Tuning a minibinder against a hexapeptide-repeat transferase

The starting design is a 70-residue minibinder that lays a short strand and a helix against its target, a hexapeptide transferase (six repeat-containing protein) from Hyphomicrobiales. All structures and binding outcomes here are computed, not measured.

Target: MLVKIRDIPSSLWATAAFRWAGARGAIVIVEGRHPVLYTDGSIKCGRLFLRCKTIAIELGAAKNGSLVVGERVFINTGATIVATHSIELGDHCLIGDLVAIFDSDYHSMEPSRPIRTAPVRLGVNVWVGRSATILPGVTIGDHAVIAAGSMVTDDVPARTLMAGVPARPIRTLDIPDGWRRE

Starting design: MEDFLDEEEVIEFVLIALDFMEELDEDESLSKEEVFSKAVDLAAEEFKRRNPNPKYENADFHFNVEELPR

In silico complex, binder last:
């Protein structure tokens, strides 16, 4: 990743904002535009790469939310990941452009039902393809791949390629322990 | 023409700037914007001192504080 010197203030600002929200040791490297950061909640973060080109990334934790981001996670332009309850991204996750991860429906479907809010957890080395959506309550196992444009409504086993709307298992992936996607 | 830094150079610069920001933030006469601007300027000089390379000597590390997000 190469960062224009004129864009270094975005990295400094994002790093400072996350450290202020409790992410001690965070380093947020931004290529491109300023992300939209939500820092009213709790954030834990390692080294994080944001490619924020044509569409701003929206990232963070709203009040009462908790975001935990592992080491060397990469998030591409236009992704939306704002924890209103709990979102975890394991080490080395690759989040494609325009990906949306929701831990809440934000509204009730019916007057008699509460707003669905449930944690989302991604394991290590998960690749979420461009424009995929992850719904509340989903756990995605290590080394899984979510194909571009997929809607993930249910848990995903480790080392599984998922695709479709709604996403379904396509096949098991042969990923050696310790291999990380580039 | 714009100059670029790789990942490790950005990390070094950011860490230097954060240290200066912490020191400057103790001066209650400085606004947050002034702290950022001064920290970047100081970090640019320190970065060039640690990494003597012609590529950095003419690079423009100055930025306009009004362009910072809130």
């Amino acid at each position: 990743m190469l960062v224009k010197i004129r864009d270094i203030p975005s990295s400094l600002w994002a790093t400072a904002a996350f450290r202020w929200a409790g992410a001690r040791g965070a380093i947020v490297i931004v290529e491109g535009r300023h992300p939209v950061l939500y820092t009213d909640g709790s954030i834990k973060c390692g080294r994080l790469f944001l490619r924020c080109k044509t569409i701003a990334i929206e990232l963070g934790a709203a009040k009462n939310g908790s975001l935990v981001v592992g080491e060397r996670v990469f998030i591409n332009t236009g992704a939306t990941i704002v924890a209103t309850h709990s979102i975890e991204l394991g080490d080395h996750c690759l989040i494609g452009d325009l990906v949306a991860i929701f831990d809440s429906d934000y509204h009730s479907m019916e007057p008699s039902r509460p707003i669905r809010t449930a944690p989302v957890r991604l394991g290590v080395n998960v690749w979420v393809g461009r424009s995929a959506t992850i719904l509340p309550g989903v756990t995605i196992g290590d080394h899984a791949v979510i194909a571009a444009g997929s809607m993930v409504t249910d848990d995903v086993p480790a080392r599984t390629l998922m695709a479709g709307v709604p996403a379904r298992p396509i096949r098991t992936l042969d990923i050696p322990d310790g291999w990380r996607r580039e | 023409m714009e100059d670029f830094l790789d990942e490790e150079e950005v990390i070094e610069f950011v860490l230097i700037a954060l240290d200066f920001m912490e020191e400057l933030d103790e001066d209650e006469s400085l606004s947050k914007e002034e702290v950022f601007s001064k920290a970047v300027d100081l970090a640019a000089e320190e970065f060039k001192r640690r990494n003597p390379n012609p590529k950095y000597e003419n690079a423009d590390f100055h930025f306009n504080v009004e362009e910072l997000p809130r």

The binder's strand, F4 and L5, runs alongside target residues L2 to I5. Its first helix begins at target R47 and R72, crosses I27 and I29, and follows the target helix bearing L12. Binder F36, on the second helix, covers target L12 and W13, while the tail reaches target P9 and H34.

1. Does D3N/V14Q/V40I reduce predicted binding? Loop residue D3 shares a backbone hydrogen bond with target I5, V14 meets target S11, L12 and T15, and V40 grazes target L12. Result: no, it increases it, and this variant becomes the current lead. N3 keeps the backbone bond, Q14 hydrogen-bonds to target T15 and the V28 backbone, and I40 reaches target P9 and L12. Both the polar bonds and the fuller packing may help.

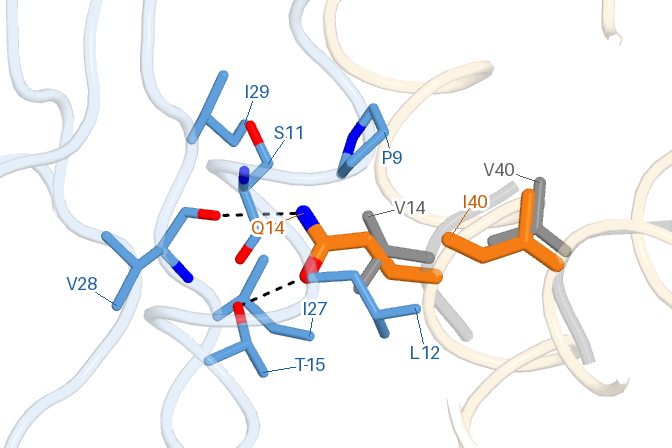
V14Q and V40I near target P9, L12, T15 and V28, with old side chains gray, new ones orange and target residues blue. Here and below, any dashes link polar atoms that lie close in one sampled model; the description keeps to bonds found in a majority of the models.

2. What does I11V/A59I do to affinity? I11, on the first helix, rests against target I27, I29 and R47, and loop residue A59 against target I5. Result: predicted affinity stays about level, so neither change is kept. The shorter V11 retains only target I27, and I59 stays on target I5. Both sites seem to tolerate a different aliphatic size.

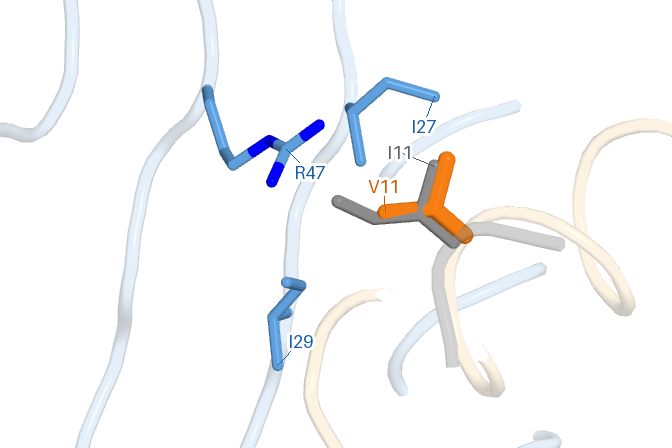
I11V beside target I27, I29 and R47.

3. How does M21R/F36L/A59H alter recognition of the target? M21 touches target L12, F36 covers target P9, L12 and W13, and A59 meets target I5. Result: predicted recognition worsens sharply. No reliable bound arrangement emerges, so there are no contacts to read. Putting a charge beside target L12 while shrinking its aromatic cover is a plausible cause.

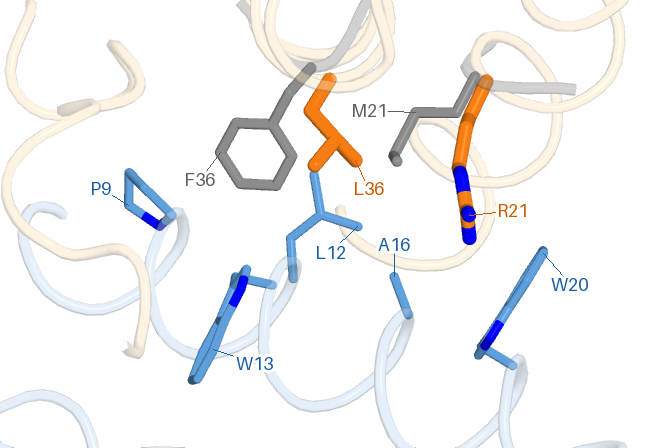
F36L and M21R near target P9, L12, W13, A16 and W20.

4. Should F36K/A59L/F63W go into the next design? F36 spans target P9, L12 and W13, while loop residues A59 and F63 touch target I5 and P9 respectively. Result: no, it is predicted to undermine binding badly. L59 holds its contact and W63 adds target W13, but K36 keeps only W13. Lysine is probably a poor replacement for a ring on this greasy patch, though the bulkier W63 could also contribute.

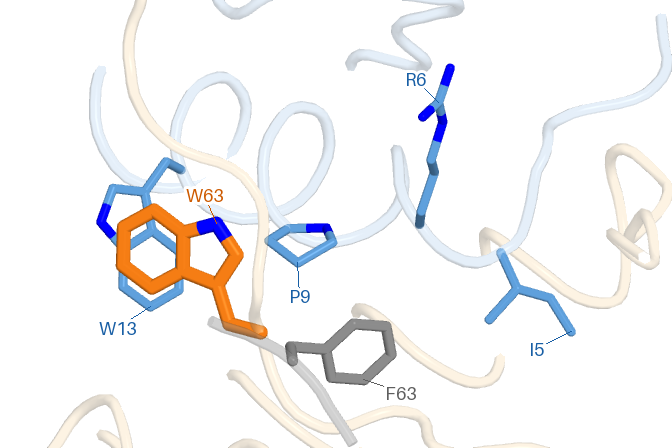
F63W near target I5, R6, P9 and W13.

5. Does E2R/E8D/L18V reduce binding? E2 brushes target I5, E8 forms a salt bridge with target R47, and L18 lies across target L12, A16 and R19. Result: yes, predicted binding falls. R2 and D8 find no lasting partner, and V18 retains only target R19. The two shortened helix side chains probably lack the reach of the originals.

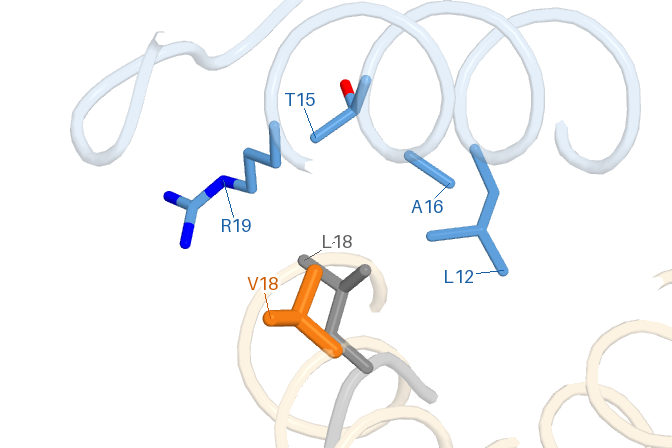
L18V beside target L12, T15, A16 and R19.

6. What does I11V/F63L do to affinity? I11 sits against target I27, I29 and R47, and F63 against target P9. Result: it raises predicted affinity, and both changes join the current lead. V11 only skims its old partners, while L63 moves to target R6. Binder N64 gains a hydrogen bond to the target R6 backbone, and binder L68 reaches target S10. A better-seated tail may explain the gain, although F63L is not tested alone.

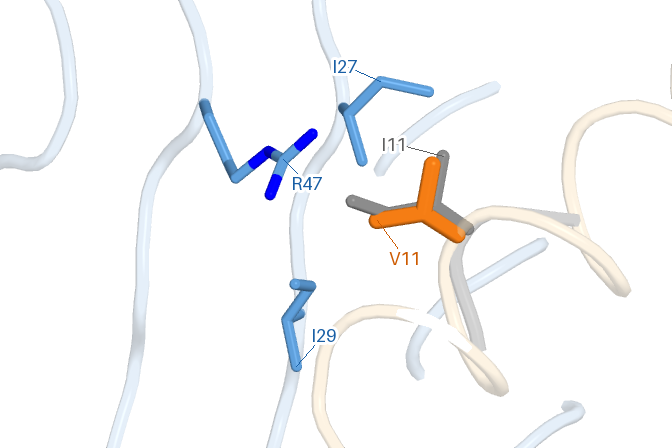
I11V with target I27, I29 and R47.

7. How does E2D/F4A/F13M alter recognition? In the current lead, E2 forms salt bridges with target K4 and R6, F4 lies over target L2, V3 and K4, and F13 meets target I8. Result: modelled recognition is much worse. D2 keeps only the bridge to target R6, A4 hardly reaches the target strand, and M13 stays on target I8. Losing the broad F4 ring is a likely cost, and binder V10, A59 and L63 also lose contacts.

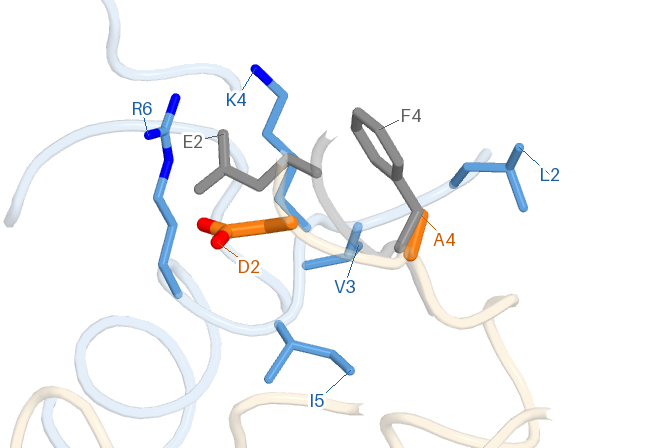
F4A and E2D along target L2, V3, K4, I5 and R6.

8. Should E2R/L5F/F36Y be carried forward? E2 pairs with target K4 and R6, L5 bonds to the target V3 backbone and touches I5 and I8, and F36 covers target P9, L12 and W13. Result: no, it is predicted to weaken binding. F5 preserves the leucine's contacts, but R2 loses both salt bridges and Y36 holds only target W13. Arginine seems ill suited to neighbours that are already positive.

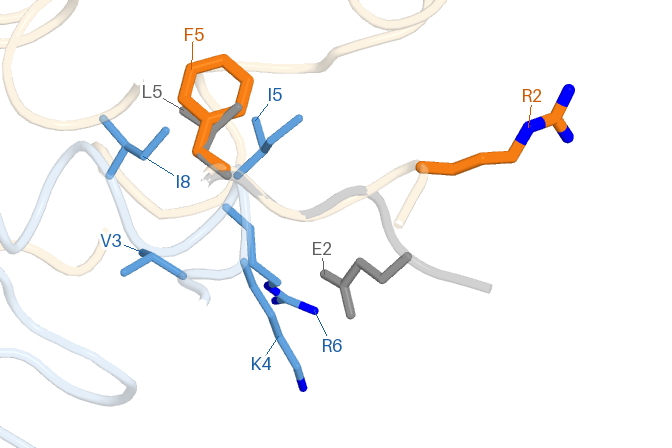
L5F and E2R near target V3, K4, I5, R6 and I8.

9. Does E2Y/L5A/F36Y reduce binding? The same positions are involved: E2 at target K4 and R6, L5 at target V3, I5 and I8, and F36 at target P9, L12 and W13. Result: yes, predicted binding drops. Y36 this time keeps target L12 and W13 and hydrogen-bonds to the P9 backbone. However, Y2 makes no salt bridge, and A5 loses the strand's backbone bond and most of its packing, which suggests a loosened strand.

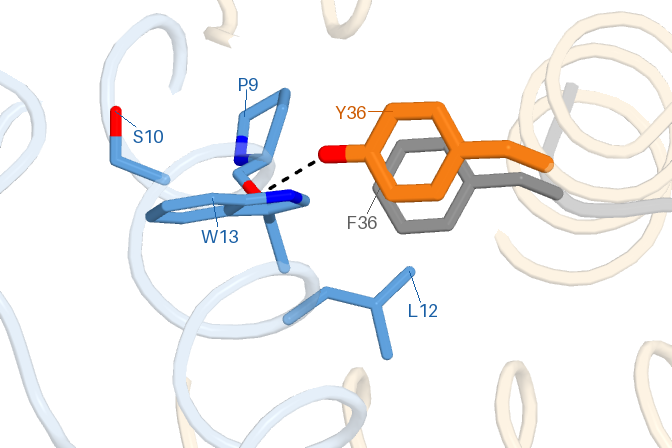
F36Y beside target P9, S10, L12 and W13.

10. What does N3D/E67D do to affinity? N3 bonds to the backbone of target I5, and tail residue E67 grazes target H34. Result: predicted affinity is essentially unchanged, and the current lead stands. D3 keeps its bond and D67 gains a backbone hydrogen bond with target H34. Position 3 works largely through its main chain, which may be why either residue serves.

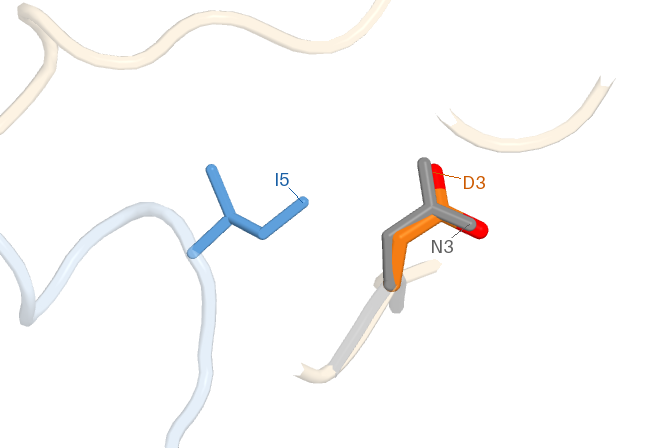
N3D next to target I5.

11. How does F4Y/E7R/E8I alter recognition? F4 covers target L2, V3 and K4. E7 touches target F49 and forms salt bridges with R47 and R72, while E8 also pairs with target R47. Result: predicted recognition deteriorates greatly. Y4 keeps the ring's contacts, but R7 merely rests on target M1 and F49, and I8 makes no stable contact. Replacing the acids that face two arginines, one with a like charge, is the likeliest cause.

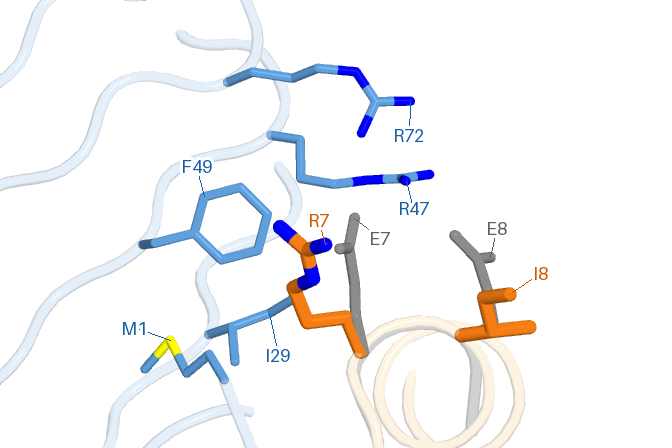
E7R and E8I near target M1, R47, F49 and R72.

12. Should F13M/L18K/D60I go into the next design? F13 meets target I8, L18 lies against target L12 and R19, and loop residue D60 brushes target I5. Result: no, binding is predicted to suffer severely. The binder has no dependable placement, leaving the cause uncertain. Lysine would bring positive charge near target R19, and F13M also appears in the much weaker prediction for variant 7.

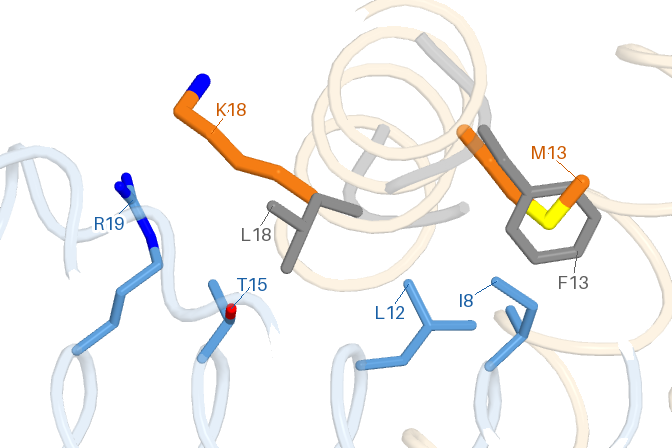
L18K and F13M near target I8, L12, T15 and R19.

13. Does F13Y/L68M reduce binding? F13 touches target I8, and tail residue L68 nestles among target P9, S10, W13 and H34. Result: yes, the prediction is for weaker binding. Y13 stays on target I8, M68 loses target S10, and binder I40 slips off target L12. These small shifts do not clearly explain the decline.

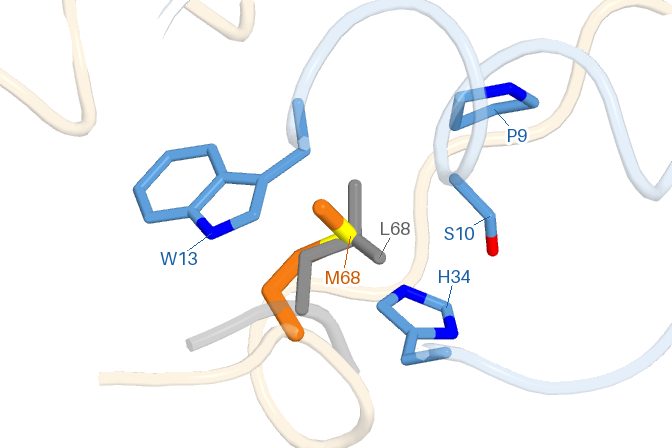
L68M among target P9, S10, W13 and H34.

14. What does E7R/Q14K/P69Y do to affinity? E7 pairs with target R47 and R72, Q14 hydrogen-bonds to target T15 and V28, and P69 sits against target W13 and H34. Result: it cuts predicted affinity steeply. No convincing complex forms in the model. Charge reversal at position 7 is again a suspect, and lysine cannot both donate and accept hydrogen bonds as glutamine does.

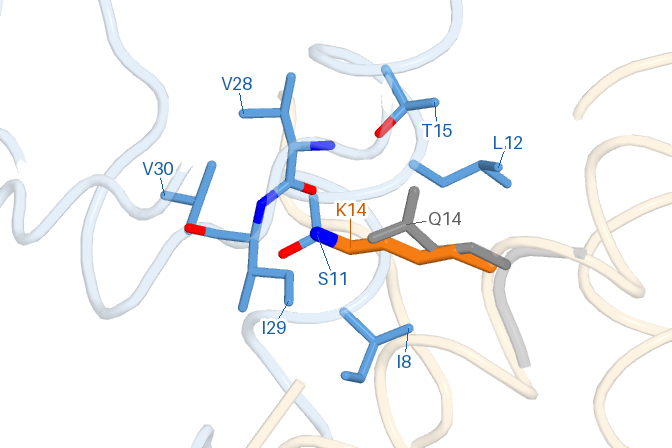
Q14K, laid onto the earlier design's pose, near target S11, L12, T15 and V28.

15. How does M21P/Y56K alter recognition? M21, in the first helix, touches target L12, and loop residue Y56 skims target I5. Result: modelled recognition becomes far poorer. Neither new residue holds a contact, and binder L63 and N64 let go of target R6. Proline lacks the backbone NH that a helix needs, so it may distort the binder as well as uncovering target L12.

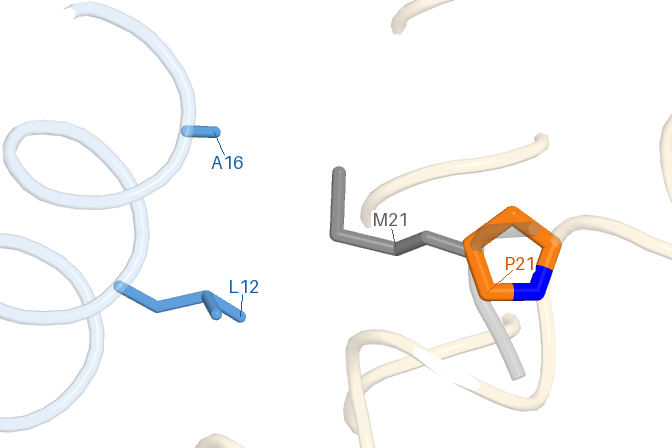
M21P near target L12 and A16.

16. Should A17S/F61I be carried forward? A17, in the first helix, faces target L12, and loop residue F61 meets target I5. Result: no, it is expected to damage binding heavily. Both replacements keep those partners, but binder L63 and N64 lose target R6, and binder V65 loses target P9. The F61 ring may help position the tail, and serine may be too polar for its leucine neighbour.

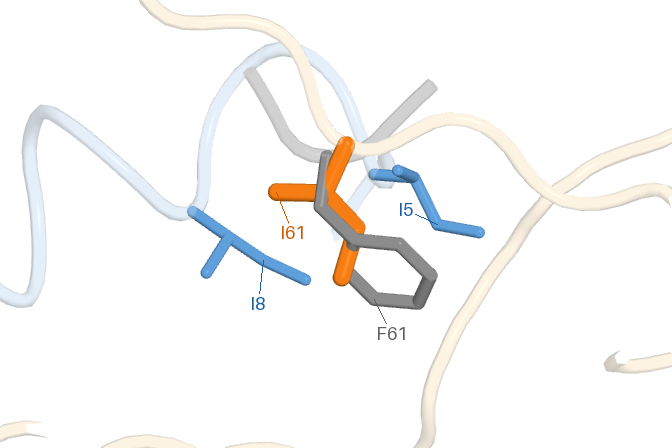
F61I near target I5 and I8.

17. Does A59I/H62R/E67D reduce binding? A59 touches target I5, loop residue H62 has no regular partner, and E67 grazes target H34. Result: no, predicted binding increases, and this becomes the current lead. I59 stays on target I5, while R62 and D67 only brush target P9 and H34 respectively. Elsewhere, binder E7, K32 and F61 gain target I29, W20 and I8 respectively, though some packing against target I29 and P9 is lost. The contacts single out no one change as the cause.

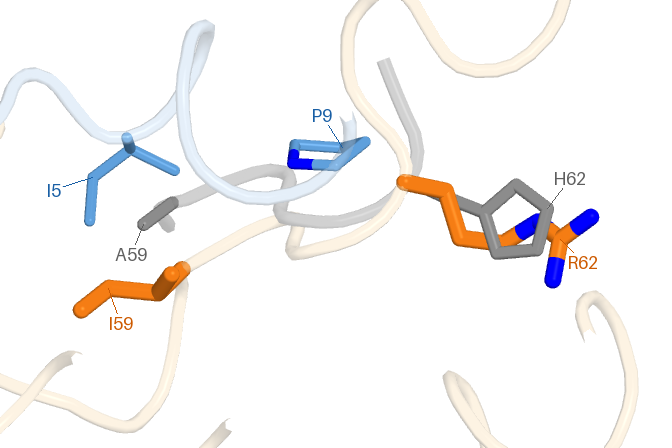
A59I and H62R near target I5 and P9.

Variant 17 is the best design overall. It carries D3N/I11V/V14Q/V40I/A59I/H62R/F63L/E67D, has a confidently modelled interface, and is predicted to bind far better than the start.

Final design: MENFLDEEEVVEFQLIALDFMEELDEDESLSKEEVFSKAIDLAAEEFKRRNPNPKYENIDFRLNVEDLPR

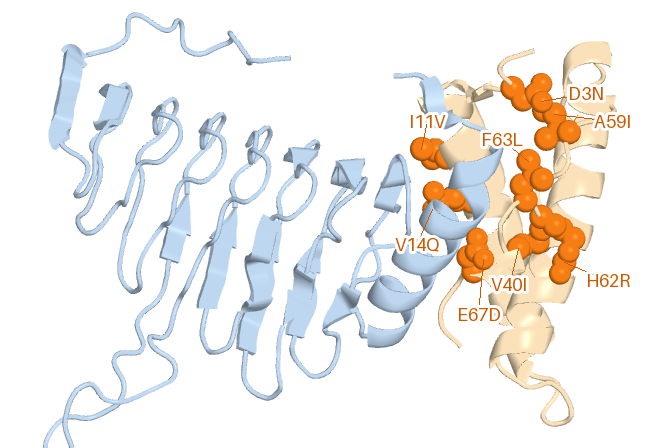
The final complex, with the target pale blue, the binder pale orange and side chains that differ from the start as orange spheres.

What does this target want from a binder? Every variant combines changes, so preferences at single positions are inferences. The predictions favor a paired strand, with backbone bonds from binder positions 3 and 5, a ring at 4 and leucine at 5. They favor glutamates at 7 and 8, facing the target's R47 and R72 patch, and glutamine at 14 to bond with target T15 and V28.

Around target L12 and W13, they favor nonpolar cover from binder A17, L18, M21, F36 and I40. Binder F13 and F61 suit target I8, and a tail with L63, N64, L68 and P69 follows target R6, P9, W13 and H34. Positions 11 and 59 accept modest changes in aliphatic size.

The predictions argue against positive charge at binder positions 2 and 7, charged residues on the L12 patch, alanine in the strand and proline within the first helix.